A binder for this site on an anti-sigma factor antagonist from Acidobacteriota has to satisfy two kinds of chemistry at once. The surface is mostly helical, with nonpolar side chains that favor burial lying among charged ones that need water or a polar partner. The task is to cover the first kind without stranding the second, here with a three-helix minibinder of 69 residues. All structures and binding changes described below are computational predictions, not experimental observations.

Target sequence: MLLTIHPKEVQDVVVLELSGKIVAGQEADSVRSQIRDLLATGHKKIFLNMREVTRVDSTGIGMLVESAIFTAKQGGHLKLVNVPRLVQSILLTHRLLQAFEIYPSEEEALASLAKKAAEPAA

Starting binder: SARSRREREELLDQLERLLADFLESGDEEVLVERAEQALRLAEETDDEEDREFFAVSYHVLRAMVRAAR

A model of the two together, with the target as the first chain:
């Protein structure tokens, strides 16, 4: 398989670190299945960290769109992080940016969730 | 070609509106029609770049249908 998916938890977010190629076959299917499994088990905040993604084909793009829509319909949040410029270009060219929340880093994606700060301790 | 560029832009305009509407309402009937259009455009072209473009549109539209179900 040309793709590795490494899950990690940061706060109440599951980050899927993707490495390799998101292409038709087991690769795209495994990303889709992991996202659906996370949602089915109650994990509503999912980041896809794409820093090590080297290729996405049309099936992979379709899977990402499908997953974003499915996550939203389940009341969750799917955010793309460290999206390679080639992938960003494909999303822009096909006017798909509105389907995604995209951040240049995990830290910025986490910050986007911290809109309501905890009460001050002082 | 000029015809191909026009067809890309028209499909893109439709896709953009359908995606926005779908995220809000989930009407899949038009999605199926547009997916079939994208597939026909991909099959009709001899240009590999155009074929890949329409294939992305097709797979995205089909993905939206699958997400609705």
């Amino acid at each position: 398989m040309l793709l590795t998916i490494h899950p990690k938890e940061v706060q109440d977010v599951v980050v899927l670190e993707l490495s390799g190629k998101i292409v038709a076959g087991q690769e795209a299917d495994s990303v889709r299945s992991q996202i659906r499994d996370l949602l089915a088990t109650g994990h509503k905040k999912i980041f896809l960290n794409m820093r090590e993604v080297t290729r996405v084909d049309s099936t992979g793009i379709g899977m990402l769109v499908e997953s974003a829509i499915f996550t939203a319909k389940q009341g969750g949040h799917l955010k793309l992080v460290n999206v390679p410029r080639l992938v960003q270009s494909i999303l822009l060219t096909h006017r798909l940016l509105q389907a995604f929340e995209i951040y240049p880093s995990e830290e910025e994606a986490l910050a986007s969730l911290a809109k309501k700060a905890a009460e001050p301790a002082a | 070609s000029a015809r191909s560029r026009r067809e890309r832009e028209e499909l893109l305009d439709q896709l953009e509106r359908l995606l926005a509407d779908f995220l809000e309402s989930g009407d899949e009937e038009v999605l199926v029609e547009r997916a079939e259009q994208a597939l026909r455009l991909a099959e009709e072209t001899d240009d590999e770049e155009d074929r890949e473009f329409f294939a992305v549109s097709y797979h995205v539209l089909r993905a939206m249908v699958r997400a609705a179900r």

The binder meets the target with its first and third helices. On helix 1, Glu9, Asp13 and Glu16 form salt bridges with target Arg95, while Leu12, Leu19 and Phe22 cover a stretch running from target His94 past Leu96 to Ile69. On helix 3, Phe53, Val56 and His59 lie against the region around target His94 and Ser58. The binder's Val60, Ala63, Met64 and Ala67 then follow the target helix bearing Gly62, Val65, Glu66 and Ile69, and binder Arg66 pairs with target Glu66. Each variant is built from, and compared with, the best design so far, called the working design.

With V60A in place, the binder is predicted to bind about as well as before. Valine at this helix 3 position touches target Val65 and Leu96, whereas alanine reaches only Leu96. Meanwhile, binder Ala63 picks up Val65 and binder Leu15 picks up Leu96, so neighbors may compensate for the missing methyl groups. The working design keeps Val60.

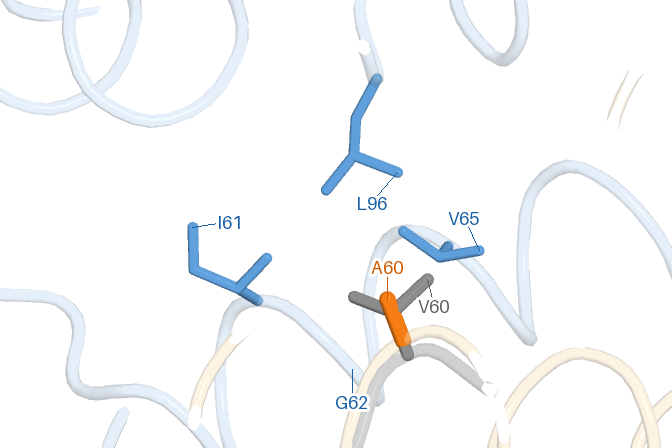
V60A is shown near target Ile61, Gly62, Val65 and Leu96, with the old side chain gray, the new one orange and target residues blue, as in all the close-ups. The close-ups each come from a single predicted structure, whose polar contacts are dashed; the text goes by what most predictions agree on, which may be fewer bonds.

For the A63L variant, predicted affinity falls sharply. Ala63, on helix 3, rests against target Gly62 and Glu66. Because glycine has no side chain, an opposing helix can approach its backbone closely, and leucine probably needs more room than that approach allows. The variant cannot be placed reliably on the target, so crowding remains an inference. Ala63 stays.

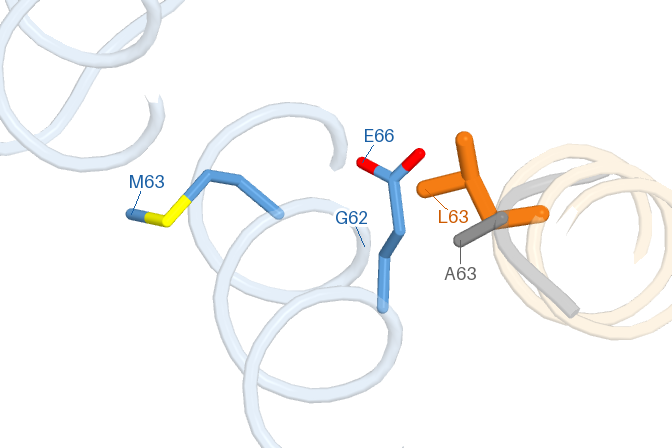
A63L is shown with target Gly62, Met63 and Glu66.

The sequence containing A63L + A67V is expected to bind much more loosely. Binder Ala67, one turn beyond position 63, lies against target Ile69 and makes a backbone hydrogen bond to target Lys73. Again, no dependable arrangement of the complex emerges. Valine fails to rescue Leu63, but its own effect is hidden, since the leucine alone is so damaging. Neither change is kept.

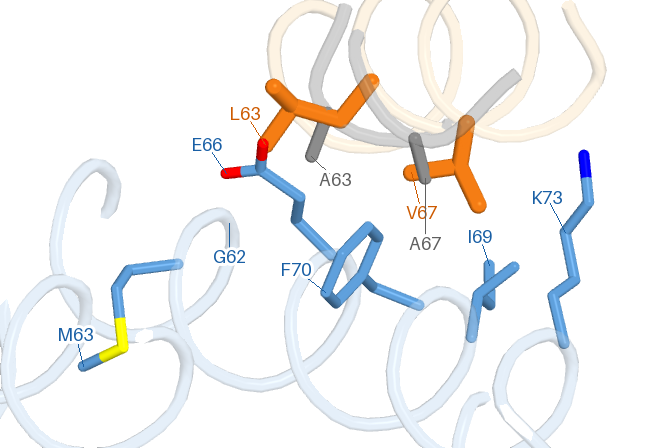
A63L + A67V is shown with target Gly62, Met63, Glu66, Ile69, Phe70 and Lys73.

The modelled effect of S57L + A63K is to weaken binding greatly. Ser57 of helix 3 only grazes target His94. Lysine at position 63 could in principle pair with target Glu66, but it must also fit a long chain into the space alanine occupies. With no trustworthy model of the complex, the loss cannot be divided between the changes, and both are dropped.

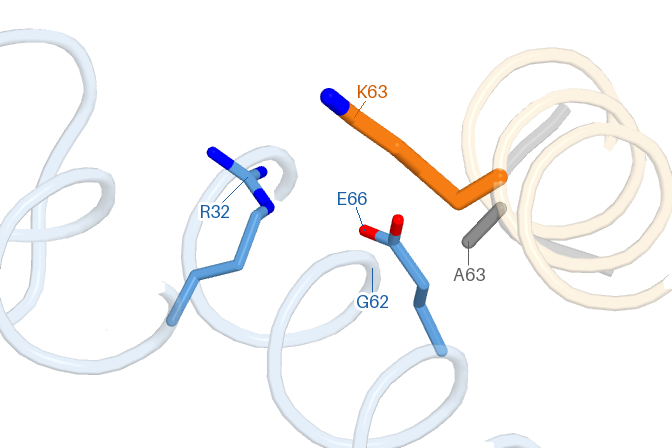
A63K is shown with target Arg32, Gly62 and Glu66.

With A63N + A67W, computed affinity drops steeply. Both alanines face the same target helix, one at Gly62 and the other at Ile69, and they give way to a polar amide and a large indole ring. The binder's placement is again uncertain. Added bulk is a plausible cause, though either change could be responsible, and the starting sequence remains the working design.

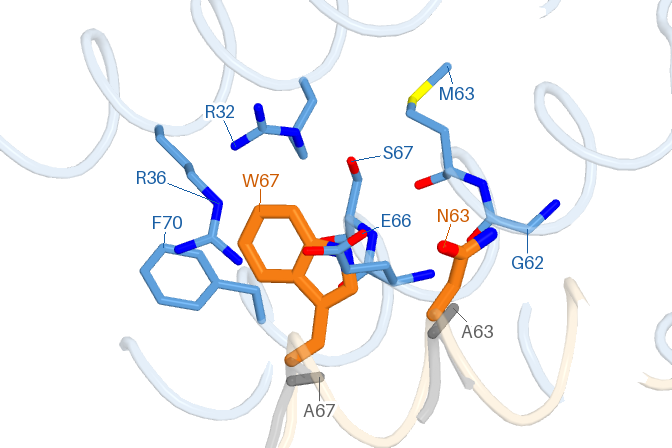
A63N + A67W is laid onto the earlier design's pose, with target Arg32, Arg36, Gly62, Met63, Glu66, Ser67 and Phe70.

With A63G in place, the binder is predicted to bind better. Without its methyl group, position 63 makes only faint contact with target Gly62 and Glu66, but binder Ala67 gains packing against target Glu66 and Phe70. Glycine usually costs a helix some stability, yet here it seems to repay that cost by letting the end of helix 3 settle against the target. A63G enters the working design.

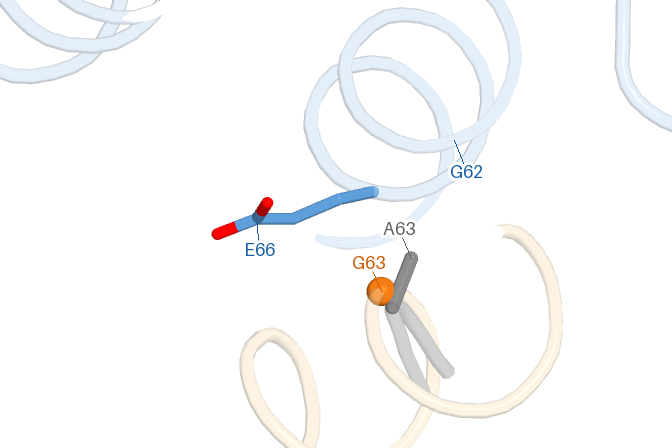
A63G is shown with target Gly62 and Glu66.

For the G63H variant, predicted affinity is far lower. Histidine packs against target Gly62, Met63 and Glu66, and binder Arg66 gains contact with target Arg32. However, binder Ala67 loses target Phe70, and binder Leu19 loses target Leu96. The ring appears to act as a wedge, adding local contact at the expense of the wider fit. Gly63 stays.

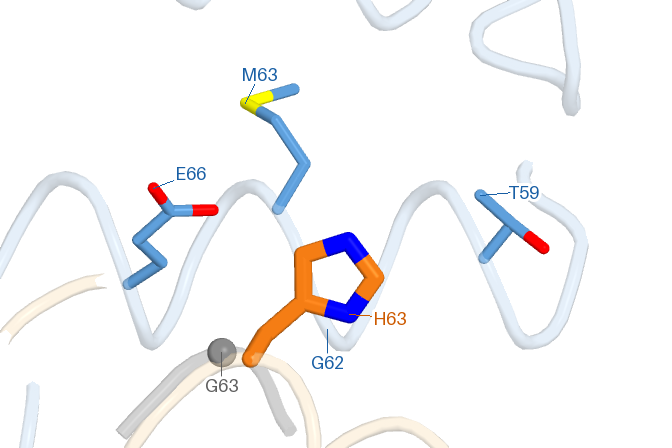
G63H is shown with target Thr59, Gly62, Met63 and Glu66.

The sequence containing L15Q + A68L is expected to bind more tightly. On helix 1, Leu15 scarcely reaches target His94, whereas the glutamine amide forms a hydrogen bond to that residue's backbone. At the end of helix 3, Ala68 has no lasting contact, whereas leucine lies against target Lys73, whose long hydrocarbon stem suits a nonpolar neighbor. Elsewhere, binder Phe53 firms up its contact with target Thr93 and binder Arg66 gains a backbone hydrogen bond with target Arg36, although binder Leu19 leaves target Leu96. Either change could account for the gain, and both are carried forward.

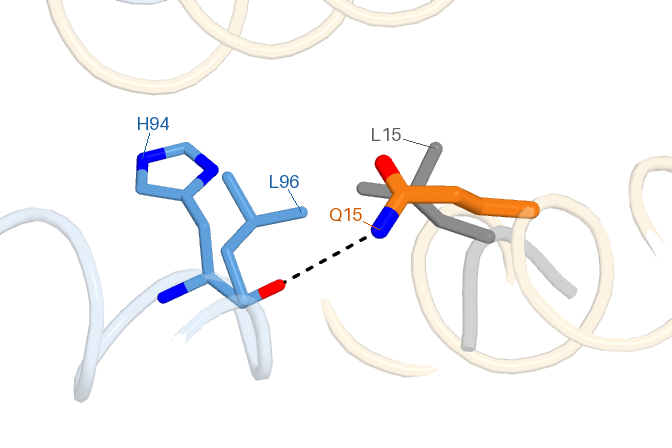
L15Q is shown with target His94 and Leu96.

The modelled effect of V56I is to leave binding much as it is. Val56, on helix 3, sits against target Ser58 and His94. Isoleucine keeps these partners and extends to target Ile90, while binder Leu19 gains target Gln98. There is evidently room for an extra carbon, but filling it brings no clear benefit, so Val56 is retained.

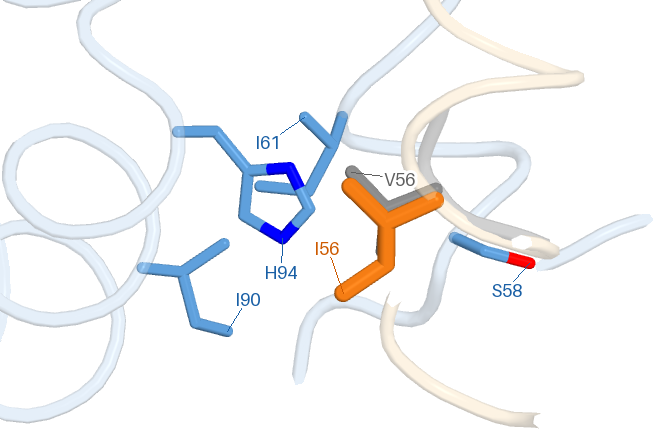
V56I is shown with target Ser58, Ile61, Ile90 and His94.

With V56F, computed affinity falls a long way. The ring touches target Asp57, Ile61 and Ile90 as well as Ser58 and His94. Binder Leu19 again gains target Gln98, but binder Phe53 loses target Thr93. A space that accepts valine or isoleucine is probably overfilled by a rigid aromatic group, which disturbs the packing next door. The change is not kept.

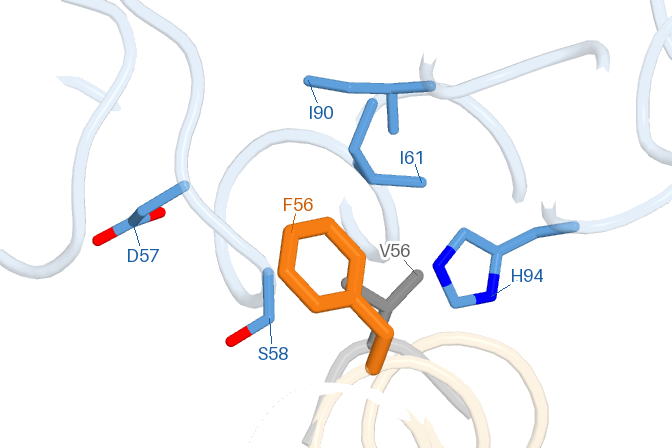
V56F is shown with target Asp57, Ser58, Ile61, Ile90 and His94.

With G26P in place, the binder is predicted to bind far better. Position 26 lies in the loop after helix 1, and neither residue makes sustained contact with the target. Nearby, binder Leu23 gains packing against target Ala72 and Lys73, while binder Ala67 loses target Glu66. Proline restricts the backbone, so it may reshape or stiffen the loop in a way that presents the end of helix 1 to the target. G26P joins the working design.

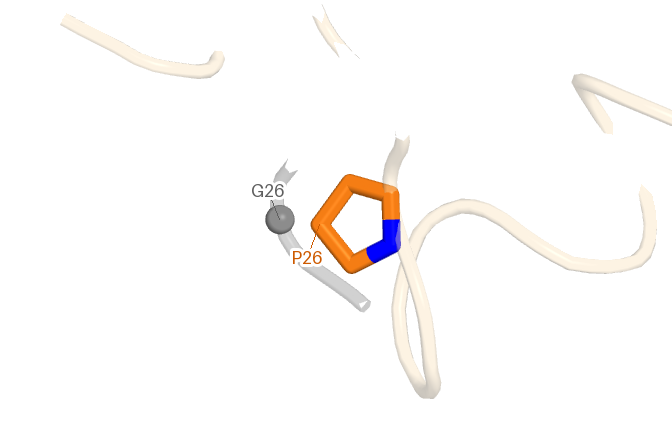
G26P is shown with the old binder laid onto the new pose and no target residue near enough to be drawn.

For the F22I + V30A variant, predicted affinity rises. Isoleucine keeps the contact that Phe22 of helix 1 makes with target Ile69, while position 30, on helix 2, stays clear of the target. Binder Leu19 now also reaches Ile69, binder Met64 gains target Val65 and binder Ala67 regains target Glu66, although binder Val56 loses target Ile61. Smaller side chains may allow the helices to repack around this nonpolar patch. The two changes cannot be credited separately, and both are kept.

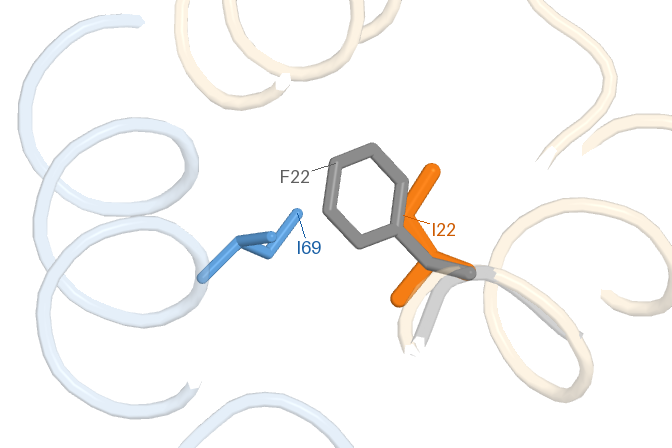
F22I is shown with target Ile69.

The sequence containing I22G is expected to bind far more loosely. Position 22 loses target Ile69, and its helix 1 neighbors suffer too: Leu19 loses target Gln98 and Ala99, and Leu23 loses target Ala72. In contrast to position 63, removing this side chain probably leaves a gap and loosens the helix that carries it. Ile22 stays.

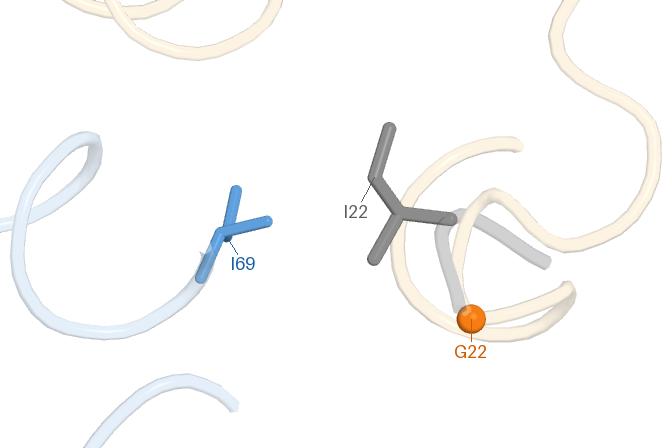
I22G is shown with target Ile69.

The modelled effect of G63E + R66P is to weaken binding. Glu63 packs against target Gly62 and forms a salt bridge with target Arg32. Proline removes the binder arginine that sits close to the like charge of Arg32, but also sacrifices its salt bridge with target Glu66 and its backbone hydrogen bond with target Arg36. Binder Ala67 loses both target Phe70 and its hydrogen bond to target Lys73. Crowding at position 63 and distortion of the helix by proline could each outweigh the new ion pair, and neither change is adopted.

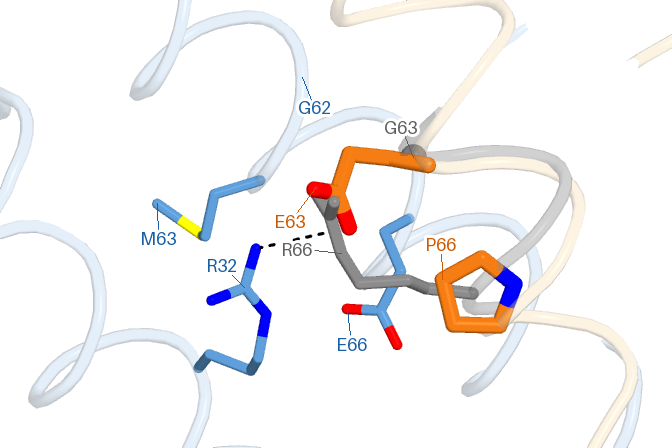
G63E + R66P is shown with target Arg32, Gly62, Met63 and Glu66.

With A20G + D21T, computed affinity stays about where it is. On helix 1, Ala20 only brushes target Gln98, a contact that glycine gives up, and position 21 does not engage the target as either aspartate or threonine. Little at the interface seems to depend on these side chains, and the working design is unchanged.

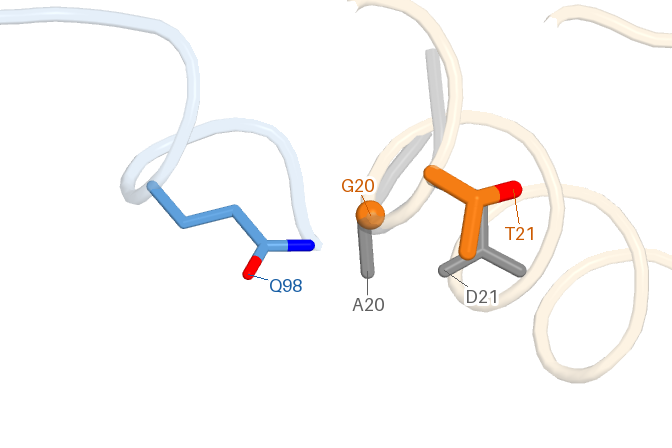
A20G + D21T is shown with target Gln98.

With I22V in place, the binder is predicted to bind about equally well. Valine still packs against target Ile69, although binder Met64 loses target Val65. Set beside the result for glycine, this suggests that a branched nonpolar side chain suffices here and that its exact length matters less. Ile22 is retained.

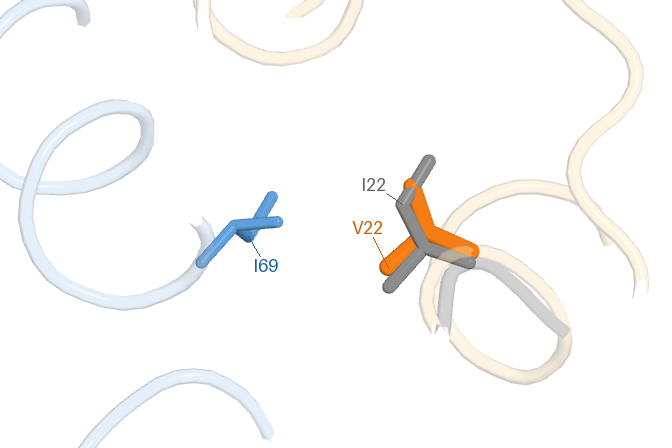
I22V is shown with target Ile69.

The best design overall therefore carries L15Q + F22I + G26P + V30A + A63G + A68L. Its interface is modelled with confidence, and it is predicted to bind far better than the starting sequence.

Final binder: SARSRREREELLDQQERLLADILESPDEEALVERAEQALRLAEETDDEEDREFFAVSYHVLRGMVRALR

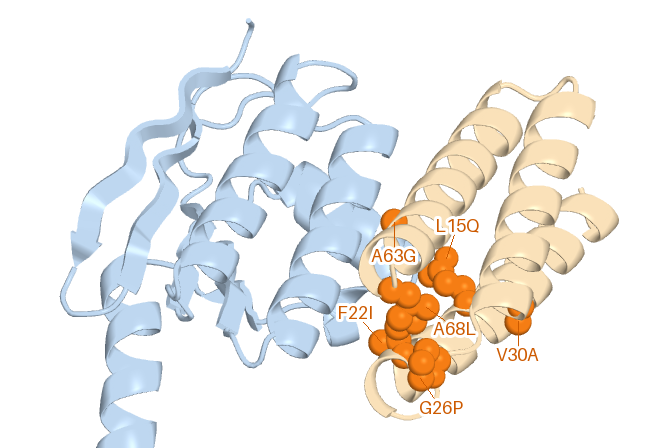
The whole final complex is shown with the target pale blue, the binder pale orange and the side chains that differ from the start as orange spheres.

For this target, the predictions favor nonpolar cover over its Val65, Ile69, Ala72 and Leu96, supplied by binder positions 19, 22, 23, 60 and 64. Isoleucine or valine serves at 22, and position 60 tolerates alanine. Beside target His94, they favor valine or isoleucine at binder position 56, flanked by Phe53 and His59. Opposite target Gly62, glycine is the preferred residue at position 63, with the small Ala67 a turn away. Proline at loop position 26 is favored even though it does not touch the target.

Around this core, the best model pairs binder Asp13 and Glu16 with target Arg95, which binder Leu12 also packs against, and binder Arg66 with target Glu66. Binder Gln15 bonds to the backbone of target His94 and binder Leu68 meets target Lys73, a pair of changes favored jointly. The predictions argue against bulky side chains at 63, an aromatic ring at 56 and glycine at 22, and, less certainly, against proline at 66 or enlarging Ala67, which are tested only alongside changes at 63.